# Fitting a nanobody to an OB domain

The surface in question belongs to an OB domain-containing protein from the DPANN group. Its strands and loops present a hydrophobic patch of isoleucine, leucine and methionine, bordered by polar and charged side chains, several of them acidic.

Target sequence: MEEDVGEKQKMIRRAPAVSVRVKDIKENFGRVSFTGTIITKNPEISSIIVDDEAAKILVLINDEASFSALKEGQYVRTFGKVMGTGDEIEIIADFVQDFSKIDRELYKKVFY

Starting nanobody: EVQLVESGGGLVQAGGSLRLSCVASGIKSLSSSMAWYRQPPGNERDWVATITIISIKYADSVKGRFTVSRDNAKNTLYLQMNSLEPEDTATYYCWDYRRQIWGQGTLVTVSS

In silico complex, binder last:
Amino acid sequence: MEEDVGEKQKMIRRAPAVSVRVKDIKENFGRVSFTGTIITKNPEISSIIVDDEAAKILVLINDEASFSALKEGQYVRTFGKVMGTGDEIEIIADFVQDFSKIDRELYKKVFY
Amino acid sequence: EVQLVESGGGLVQAGGSLRLSCVASGIKSLSSSMAWYRQPPGNERDWVATITIISIKYADSVKGRFTVSRDNAKNTLYLQMNSLEPEDTATYYCWDYRRQIWGQGTLVTVSS
Repeated sequence: MEEDVGEKQKMIRRAPAVSVRVKDIKENFGRVSFTGTIITKNPEISSIIVDDEAAKILVLINDEASFSALKEGQYVRTFGKVMGTGDEIEIIADFVQDFSKIDRELYKKVFY
Repeated sequence: EVQLVESGGGLVQAGGSLRLSCVASGIKSLSSSMAWYRQPPGNERDWVATITIISIKYADSVKGRFTVSRDNAKNTLYLQMNSLEPEDTATYYCWDYRRQIWGQGTLVTVSS
């Protein structure tokens, strides 16, 4: 199975995002989704750290407008591509959605 | 425990070069996103450069003179500093974005 990040950007080959907990993300997962709180914004590299209470992960956000709209403390759902190796993985975001107003009881029934 | 230790600082004449090292210990591999910062005497800590999975970015004041690199086998981040100026005098720190930790710093003094 081929793991070739970023080399085929002209083609629409996006696999469906797998809903996961941050601690379970591994380098060969492709695209994932996960929820958590933004605990840090790093403006020099347009990145955030998302904490799902069990683990933290750095998320790189290429779209400047999307990055600027995010706030520390915001609860979000992140969709993105897993990058990196071993224990040092990071996410390149496709989207980051505000999840602060989601029905937590319904969400728990579907994903927890 | 994870620790970052910078070294390679010292006294150098203007126009000279130095290479700084930041060695990470207590982990299997260097984080994918790392930075160099510096704190001039009596001033606040300034961003110098960042390396991520997808990019290397530099502050305007150091572009073309400083180069970030890494050696994953040695868990070491490097900062090659060329064409040094007295304004580059500072304590230089490495920063781990994922773990949110600073190194202890290494002093660089550039004499005119």

All structures and binding effects here come from computation rather than experiment. Residues are numbered sequentially along each chain, not by an antibody scheme. Each variant mutates the template, meaning the best nanobody so far, and is compared with it.

## Variant 1: Ile53Leu/Tyr97Arg

How does Ile53Leu/Tyr97Arg affect the bound state?

Prediction: It is destabilised, and the template stays.

In the template, CDR2's Ile53 rests against target Met83 and Glu90, and CDR3's Tyr97 against target Asn42, Ile45 and Leu58. The variant has no reliable pose. Arginine may suit that largely hydrophobic spot poorly, but either mutation could be responsible.

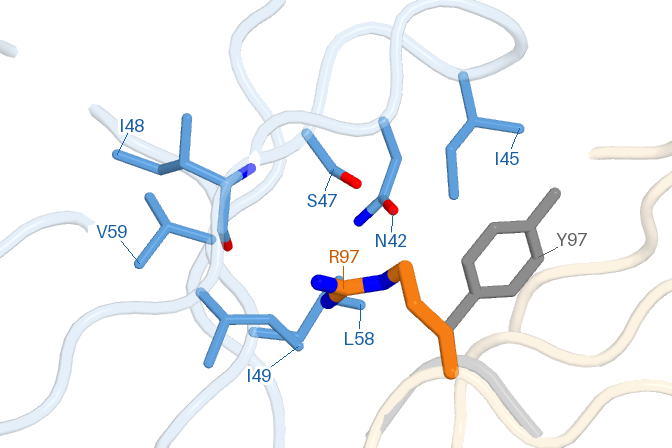
Tyr97Arg, laid onto the earlier design's pose, near target Asn42, Ile45 and Leu58, with the old side chain gray, the new one orange and target residues blue. Each close-up shows one of several predicted models, with close polar atoms joined by dashes; the text follows the consensus of the predictions, so the two can differ.

## Variant 2: Ser33Met

Does Ser33Met gain or lose affinity?

Prediction: It loses affinity and is dropped.

Ser33 in CDR1 hydrogen-bonds to target Glu90 through both backbone and side chain. Methionine lacks the hydroxyl and needs more room, which may explain why the variant cannot be placed with confidence.

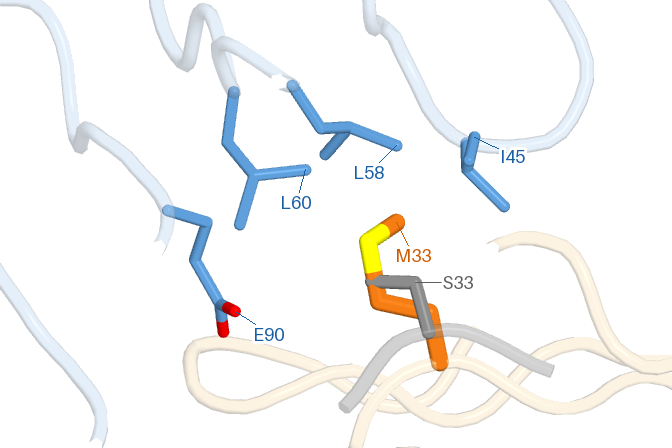
Ser33Met beside target Leu58, Leu60 and Glu90.

## Variant 3: Ile53Val

Is Ile53Val a stronger binder than the template?

Prediction: No, about equivalent, so the template stands.

Valine keeps the contact with target Met83 and trades Glu90 for Ile92, which the binder's Ile54 now also reaches. The exchange appears to be an even one.

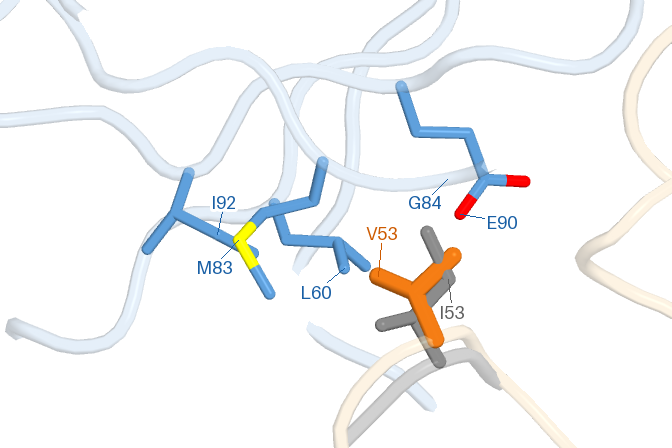
Ile53Val with target Met83, Glu90 and Ile92.

## Variant 4: Ser32Thr/Gln100Asn

What does Ser32Thr/Gln100Asn do to the bound state?

Prediction: It destabilises it, and neither mutation is kept.

The template's Ser32 hydrogen-bonds to the backbone of target Glu88 and touches Glu90, while its Gln100 leans on target Ile49. Both swaps look conservative, yet no dependable pose emerges, and their effects cannot be separated.

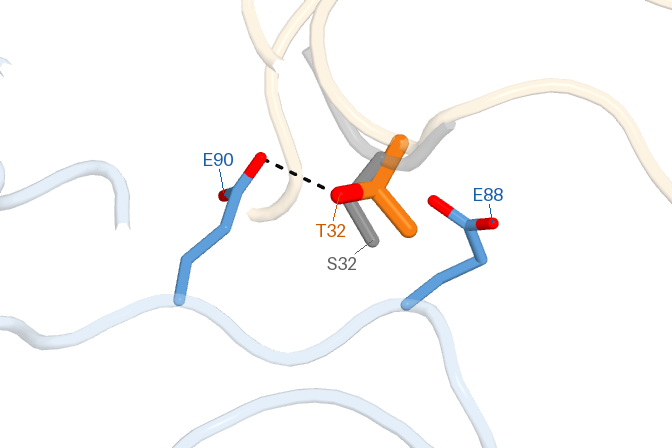
Ser32Thr near target Glu88 and Glu90.

## Variant 5: Ile53Phe/Gln100Arg

Which way does affinity move with Ile53Phe/Gln100Arg?

Prediction: It holds about steady, and the template is unchanged.

Phe53 retains target Met83 and Glu90 and adds Gly84, and the binder's Ile54 reaches target Ile92. However, Arg100 only grazes target Thr40 and Ile49, and the binder's Ser32 loses its contacts. Gains and losses may cancel.

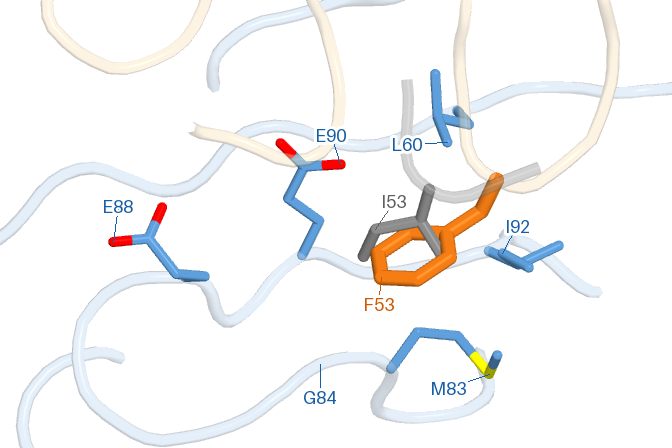
Ile53Phe among target Met83, Gly84 and Glu90.

## Variant 6: Ser32Tyr

Does Ser32Tyr bind more strongly than the template?

Prediction: Yes, and it becomes the new template.

Serine's contacts with target Glu88 and Glu90 give way to a ring lying against Gly84 and Glu88, with hydrogen bonds to Thr85's backbone and side chain. Tyrosine's reach and hydroxyl seem to suit this loop. Elsewhere, the binder's Ile54 gains target Ile92, while its Ile53 and Tyr97 lose target Glu90 and Leu58, respectively.

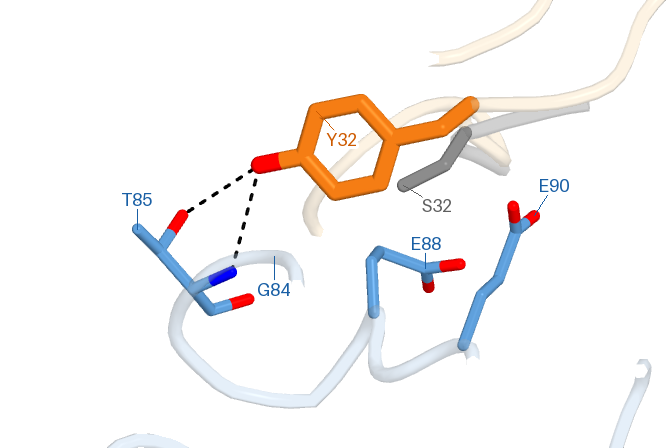
Ser32Tyr with target Gly84, Thr85 and Glu88.

## Variant 7: Thr52Val

How does the bound state respond to Thr52Val?

Prediction: It is greatly destabilised, so Thr52 stays.

Thr52 sits against target Ile45 and Leu60. Valine is similar in size and looks a natural match for such hydrophobic neighbours, yet it yields no trustworthy pose. The contacts do not explain this.

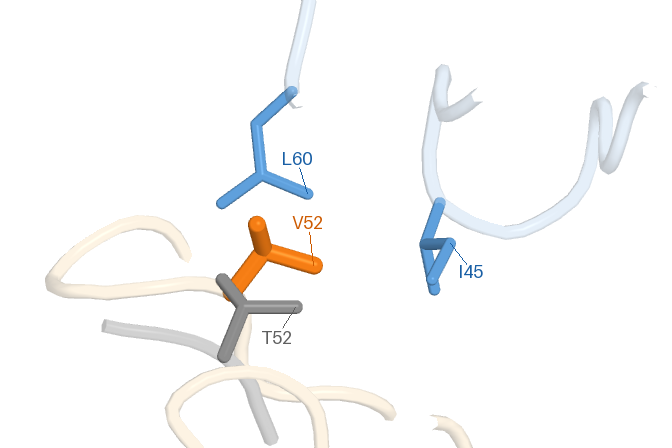
Thr52Val next to target Ile45 and Leu60.

## Variant 8: Ser29Tyr

Is affinity gained or lost with Ser29Tyr?

Prediction: Neither; it is roughly conserved, and Ser29 remains.

Serine only brushes target Glu88, whereas tyrosine settles against Thr85 and Glu88. Extra contact here evidently adds little.

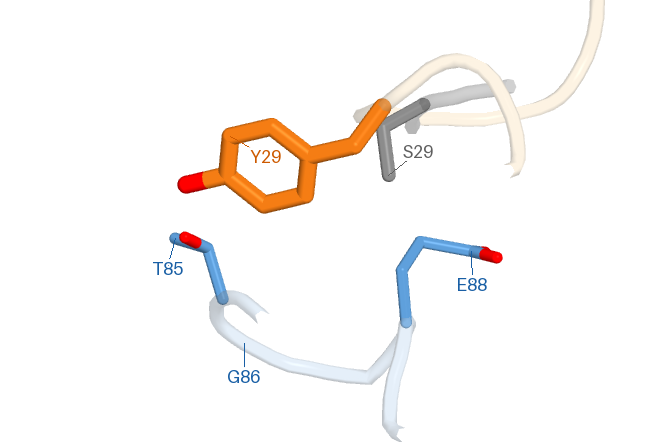
Ser29Tyr by target Thr85, Gly86 and Glu88.

## Variant 9: Ser31Phe

Is Ser31Phe a tighter binder than the template?

Prediction: No, it is weaker and is set aside.

Ser31 hydrogen-bonds to target Glu88, which phenylalanine hardly reaches. The binder's Tyr32 also loses its bond to the side chain of target Thr85. A new bond from the binder's Arg98 to the backbone of target Ile89 apparently cannot compensate.

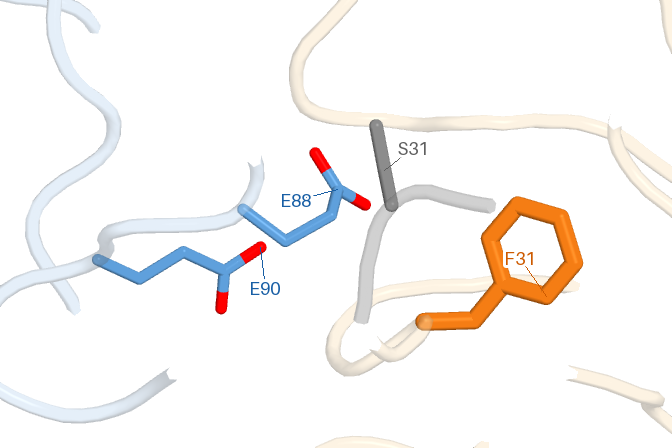
Ser31Phe near target Glu88 and Glu90.

## Variant 10: Tyr97Phe

What is the impact of Tyr97Phe on the bound state?

Prediction: It is essentially unaltered, and Tyr97 stays.

Both rings lie against target Asn42 and Ile45, suggesting that the hydroxyl contributes little in this template.

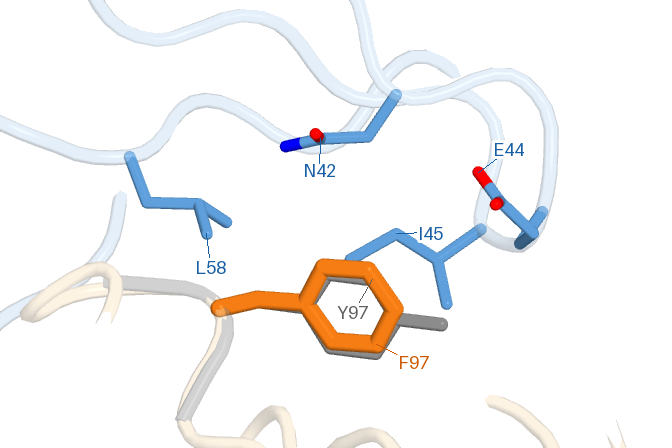
Tyr97Phe with target Asn42 and Ile45.

## Variant 11: Ile54Ser

Does Ile54Ser raise or lower affinity?

Prediction: It lowers affinity and is not kept.

Ile54 covers target Leu60 and Ile92, while serine merely skims Asn62. Although the binder's Ile53 picks up target Ile92, the lost hydrophobic packing probably matters more.

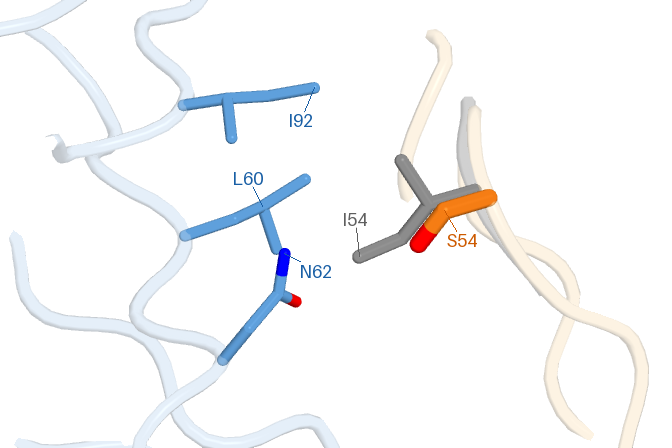
Ile54Ser among target Leu60, Asn62 and Ile92.

## Variant 12: Arg98Pro/Gln100Glu

Does Arg98Pro/Gln100Glu make a stronger binder?

Prediction: Yes, far stronger, and it becomes the template.

Arg98 had a salt bridge with target Glu88 and a hydrogen bond to Asp87's backbone. Proline instead nestles against target Leu58 and may stiffen CDR3. Glu100 keeps glutamine's contact with target Ile49, adding a hydrogen bond to Thr40 and a salt bridge with the positively charged Lys56. The binder's Tyr32 also gains a backbone bond to target Glu90. This variant alone cannot divide the credit.

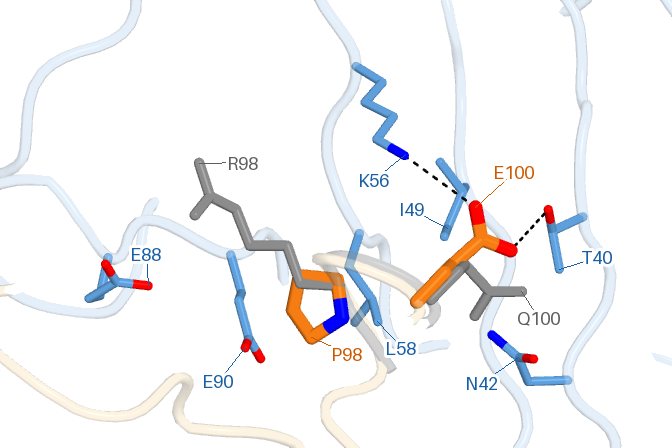
Arg98Pro/Gln100Glu with target Thr40, Ile49, Lys56 and Leu58.

## Variant 13: Tyr97Phe

How does Tyr97Phe affect the bound state in this template?

Prediction: It leaves it much the same, so tyrosine is retained.

Even with the neighbouring CDR3 residues changed, either ring contacts target Asn42 and Ile45. Again, the ring seems to do the work.

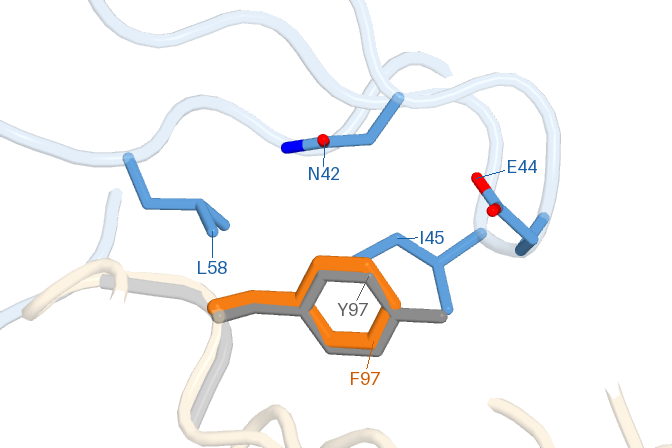
Tyr97Phe beside target Asn42, Glu44 and Ile45.

## Variant 14: Tyr32Gly/Pro98Arg

What happens to affinity with Tyr32Gly/Pro98Arg?

Prediction: It falls sharply, and the template stands.

Gly32 keeps the backbone bond to target Glu90 but forfeits tyrosine's packing and its bond to Thr85. Arg98 leaves target Leu58 for a salt bridge and other contacts with Asp87, and the binder's Ser31 lets go of target Glu88. Either mutation could drive the loss.

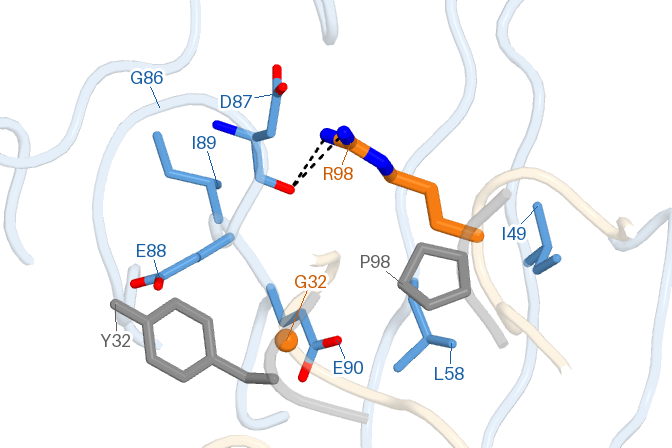
Tyr32Gly/Pro98Arg with target Leu58, Asp87, Glu88 and Glu90.

## Variant 15: Ser33Gly/Pro98Ala

Is Ser33Gly/Pro98Ala a stronger binder than the template?

Prediction: No, it is far weaker and is discarded.

The template's Ser33 and Pro98 both touch target Leu58, and Ser33 also bonds to target Glu90. The variant lacks a convincing pose. Smaller residues may leave a gap and loosen both loops, though neither mutation is tested alone.

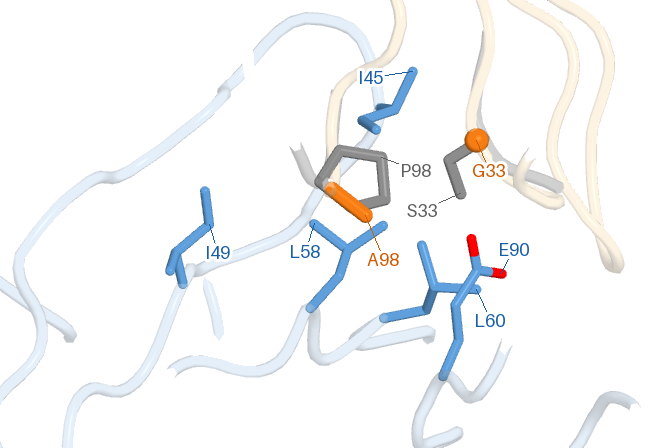
Ser33Gly/Pro98Ala near target Leu58 and Glu90.

## Variant 16: Arg99Tyr/Glu100Ala

How does the bound state fare with Arg99Tyr/Glu100Ala?

Prediction: It is severely destabilised, and the template stays.

Tyr99 replaces arginine's salt bridge to target Glu88 with a hydrogen bond and packing. Ala100 makes no lasting contact, abandoning target Thr40, Ile49 and Lys56. Other binder contacts shift too, with gains at Lys28 and Tyr32 and losses at Ser31 and Trp47. The missing charge pairs are a plausible joint cause.

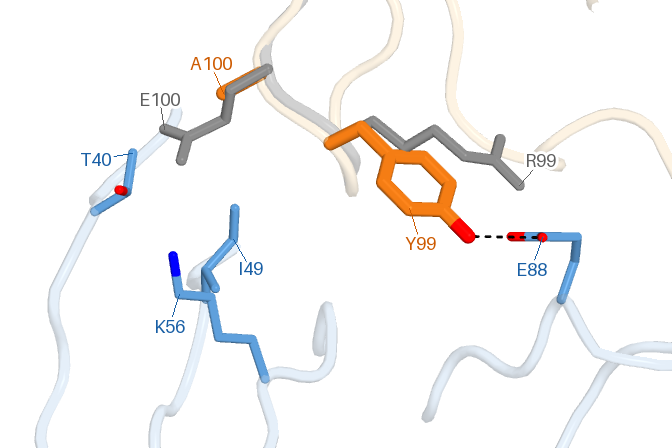
Arg99Tyr/Glu100Ala with target Thr40, Lys56 and Glu88.

## Variant 17: Pro98Leu

Does Pro98Leu gain or lose affinity?

Prediction: It loses affinity, so proline remains.

Leucine extends proline's contact with target Leu58 to Lys56 and Ile57, and bonds to Lys56 through its backbone. Yet the binder's Ser31 and Trp47 lose target Glu88 and Glu44, respectively. Proline's compact ring may seat the whole nanobody better.

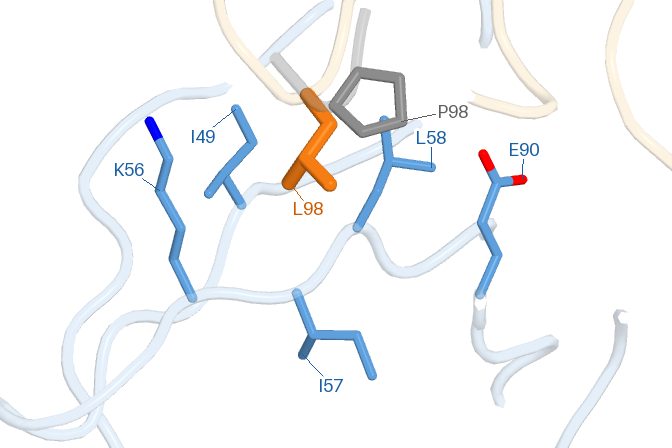
Pro98Leu against target Lys56, Ile57 and Leu58.

## Variant 18: Glu100Asn

Does Glu100Asn bind more tightly than the template?

Prediction: No, far more weakly, and Glu100 stays.

Shorter and uncharged, asparagine holds none of glutamate's contacts with target Thr40, Ile49 and Lys56. The binder's Tyr32, Ser33 and Thr52 shed some packing, despite new polar contacts from its Lys57 and Arg99. This single mutation suggests that glutamate's reach, charge or both matter greatly.

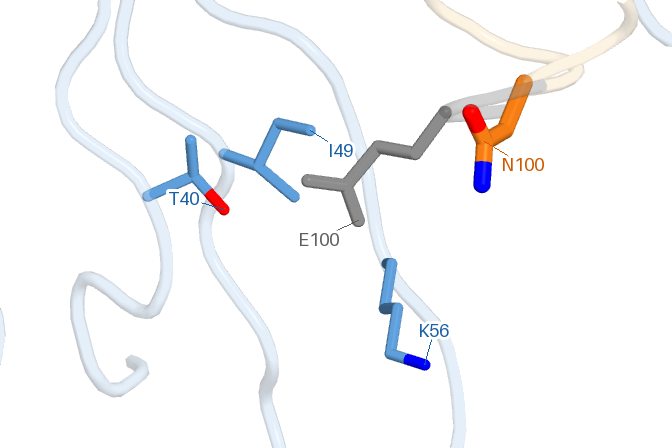
Glu100Asn near target Thr40, Ile49 and Lys56.

## Variant 19: Thr50Ile

What does Thr50Ile do to the bound state?

Prediction: It stabilises it, and the variant becomes the template.

Threonine touches target Ile45; the larger, more hydrophobic isoleucine meets Glu44 as well. The binder's Tyr97 now hydrogen-bonds to target Glu44, and its Lys57 to that residue's backbone, although its Ser33 loses target Leu58. A closer fit around this loop probably explains the gain.

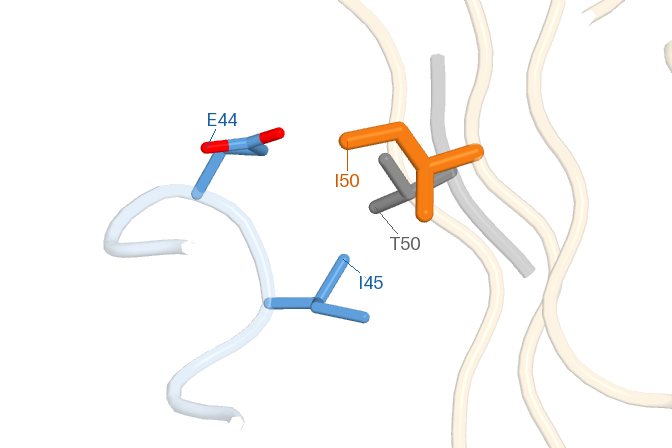
Thr50Ile with target Glu44 and Ile45.

## What this target wants

The best design carries Ser32Tyr/Thr50Ile/Arg98Pro/Gln100Glu. It has a confidently modelled interface and is predicted to bind far better than the starting nanobody.

Final nanobody: EVQLVESGGGLVQAGGSLRLSCVASGIKSLSYSMAWYRQPPGNERDWVAIITIISIKYADSVKGRFTVSRDNAKNTLYLQMNSLEPEDTATYYCWDYPREIWGQGTLVTVSS

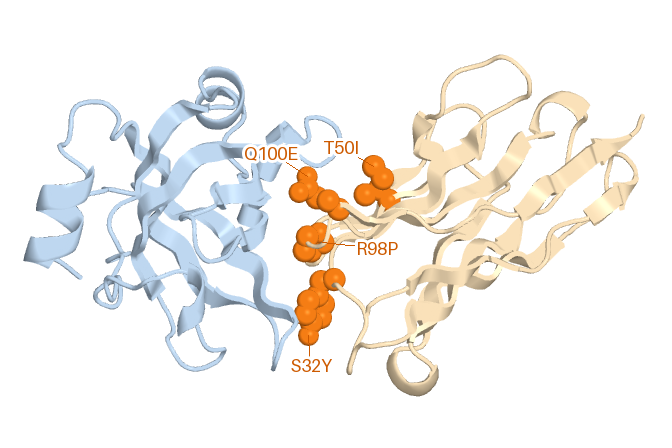
The whole final complex, with the target pale blue, the binder pale orange and side chains that differ from the start as orange spheres.

In CDR1, the predictions favor small hydroxyl-bearing residues, Ser31 and Ser33, for bonding to target Glu88 and Glu90. Between them, Tyr32 lies against target Gly84, Glu88 and Glu90, though its earlier bonds to Thr85 are absent from the final model.

In CDR2, they favor Ile50 and Thr52 against target Ile45, and a hydrophobic residue at binder position 53 against target Met83. Isoleucine fares better than serine at binder position 54, despite showing no contact in the final model.

In CDR3, they favor an aromatic ring at 97 over target Asn42 and Ile45, Pro98 on target Leu58, and Glu100 reaching target Thr40 and Lys56. The binder's Arg99 pairs with target Glu88, but is never changed alone.

The predictions argue against bulky hydrophobic residues at binder positions 31 and 33, valine at 52, leucine at 98, and a short, neutral side chain at 100. Added contact in one spot is not enough when it costs hydrogen bonds or packing elsewhere.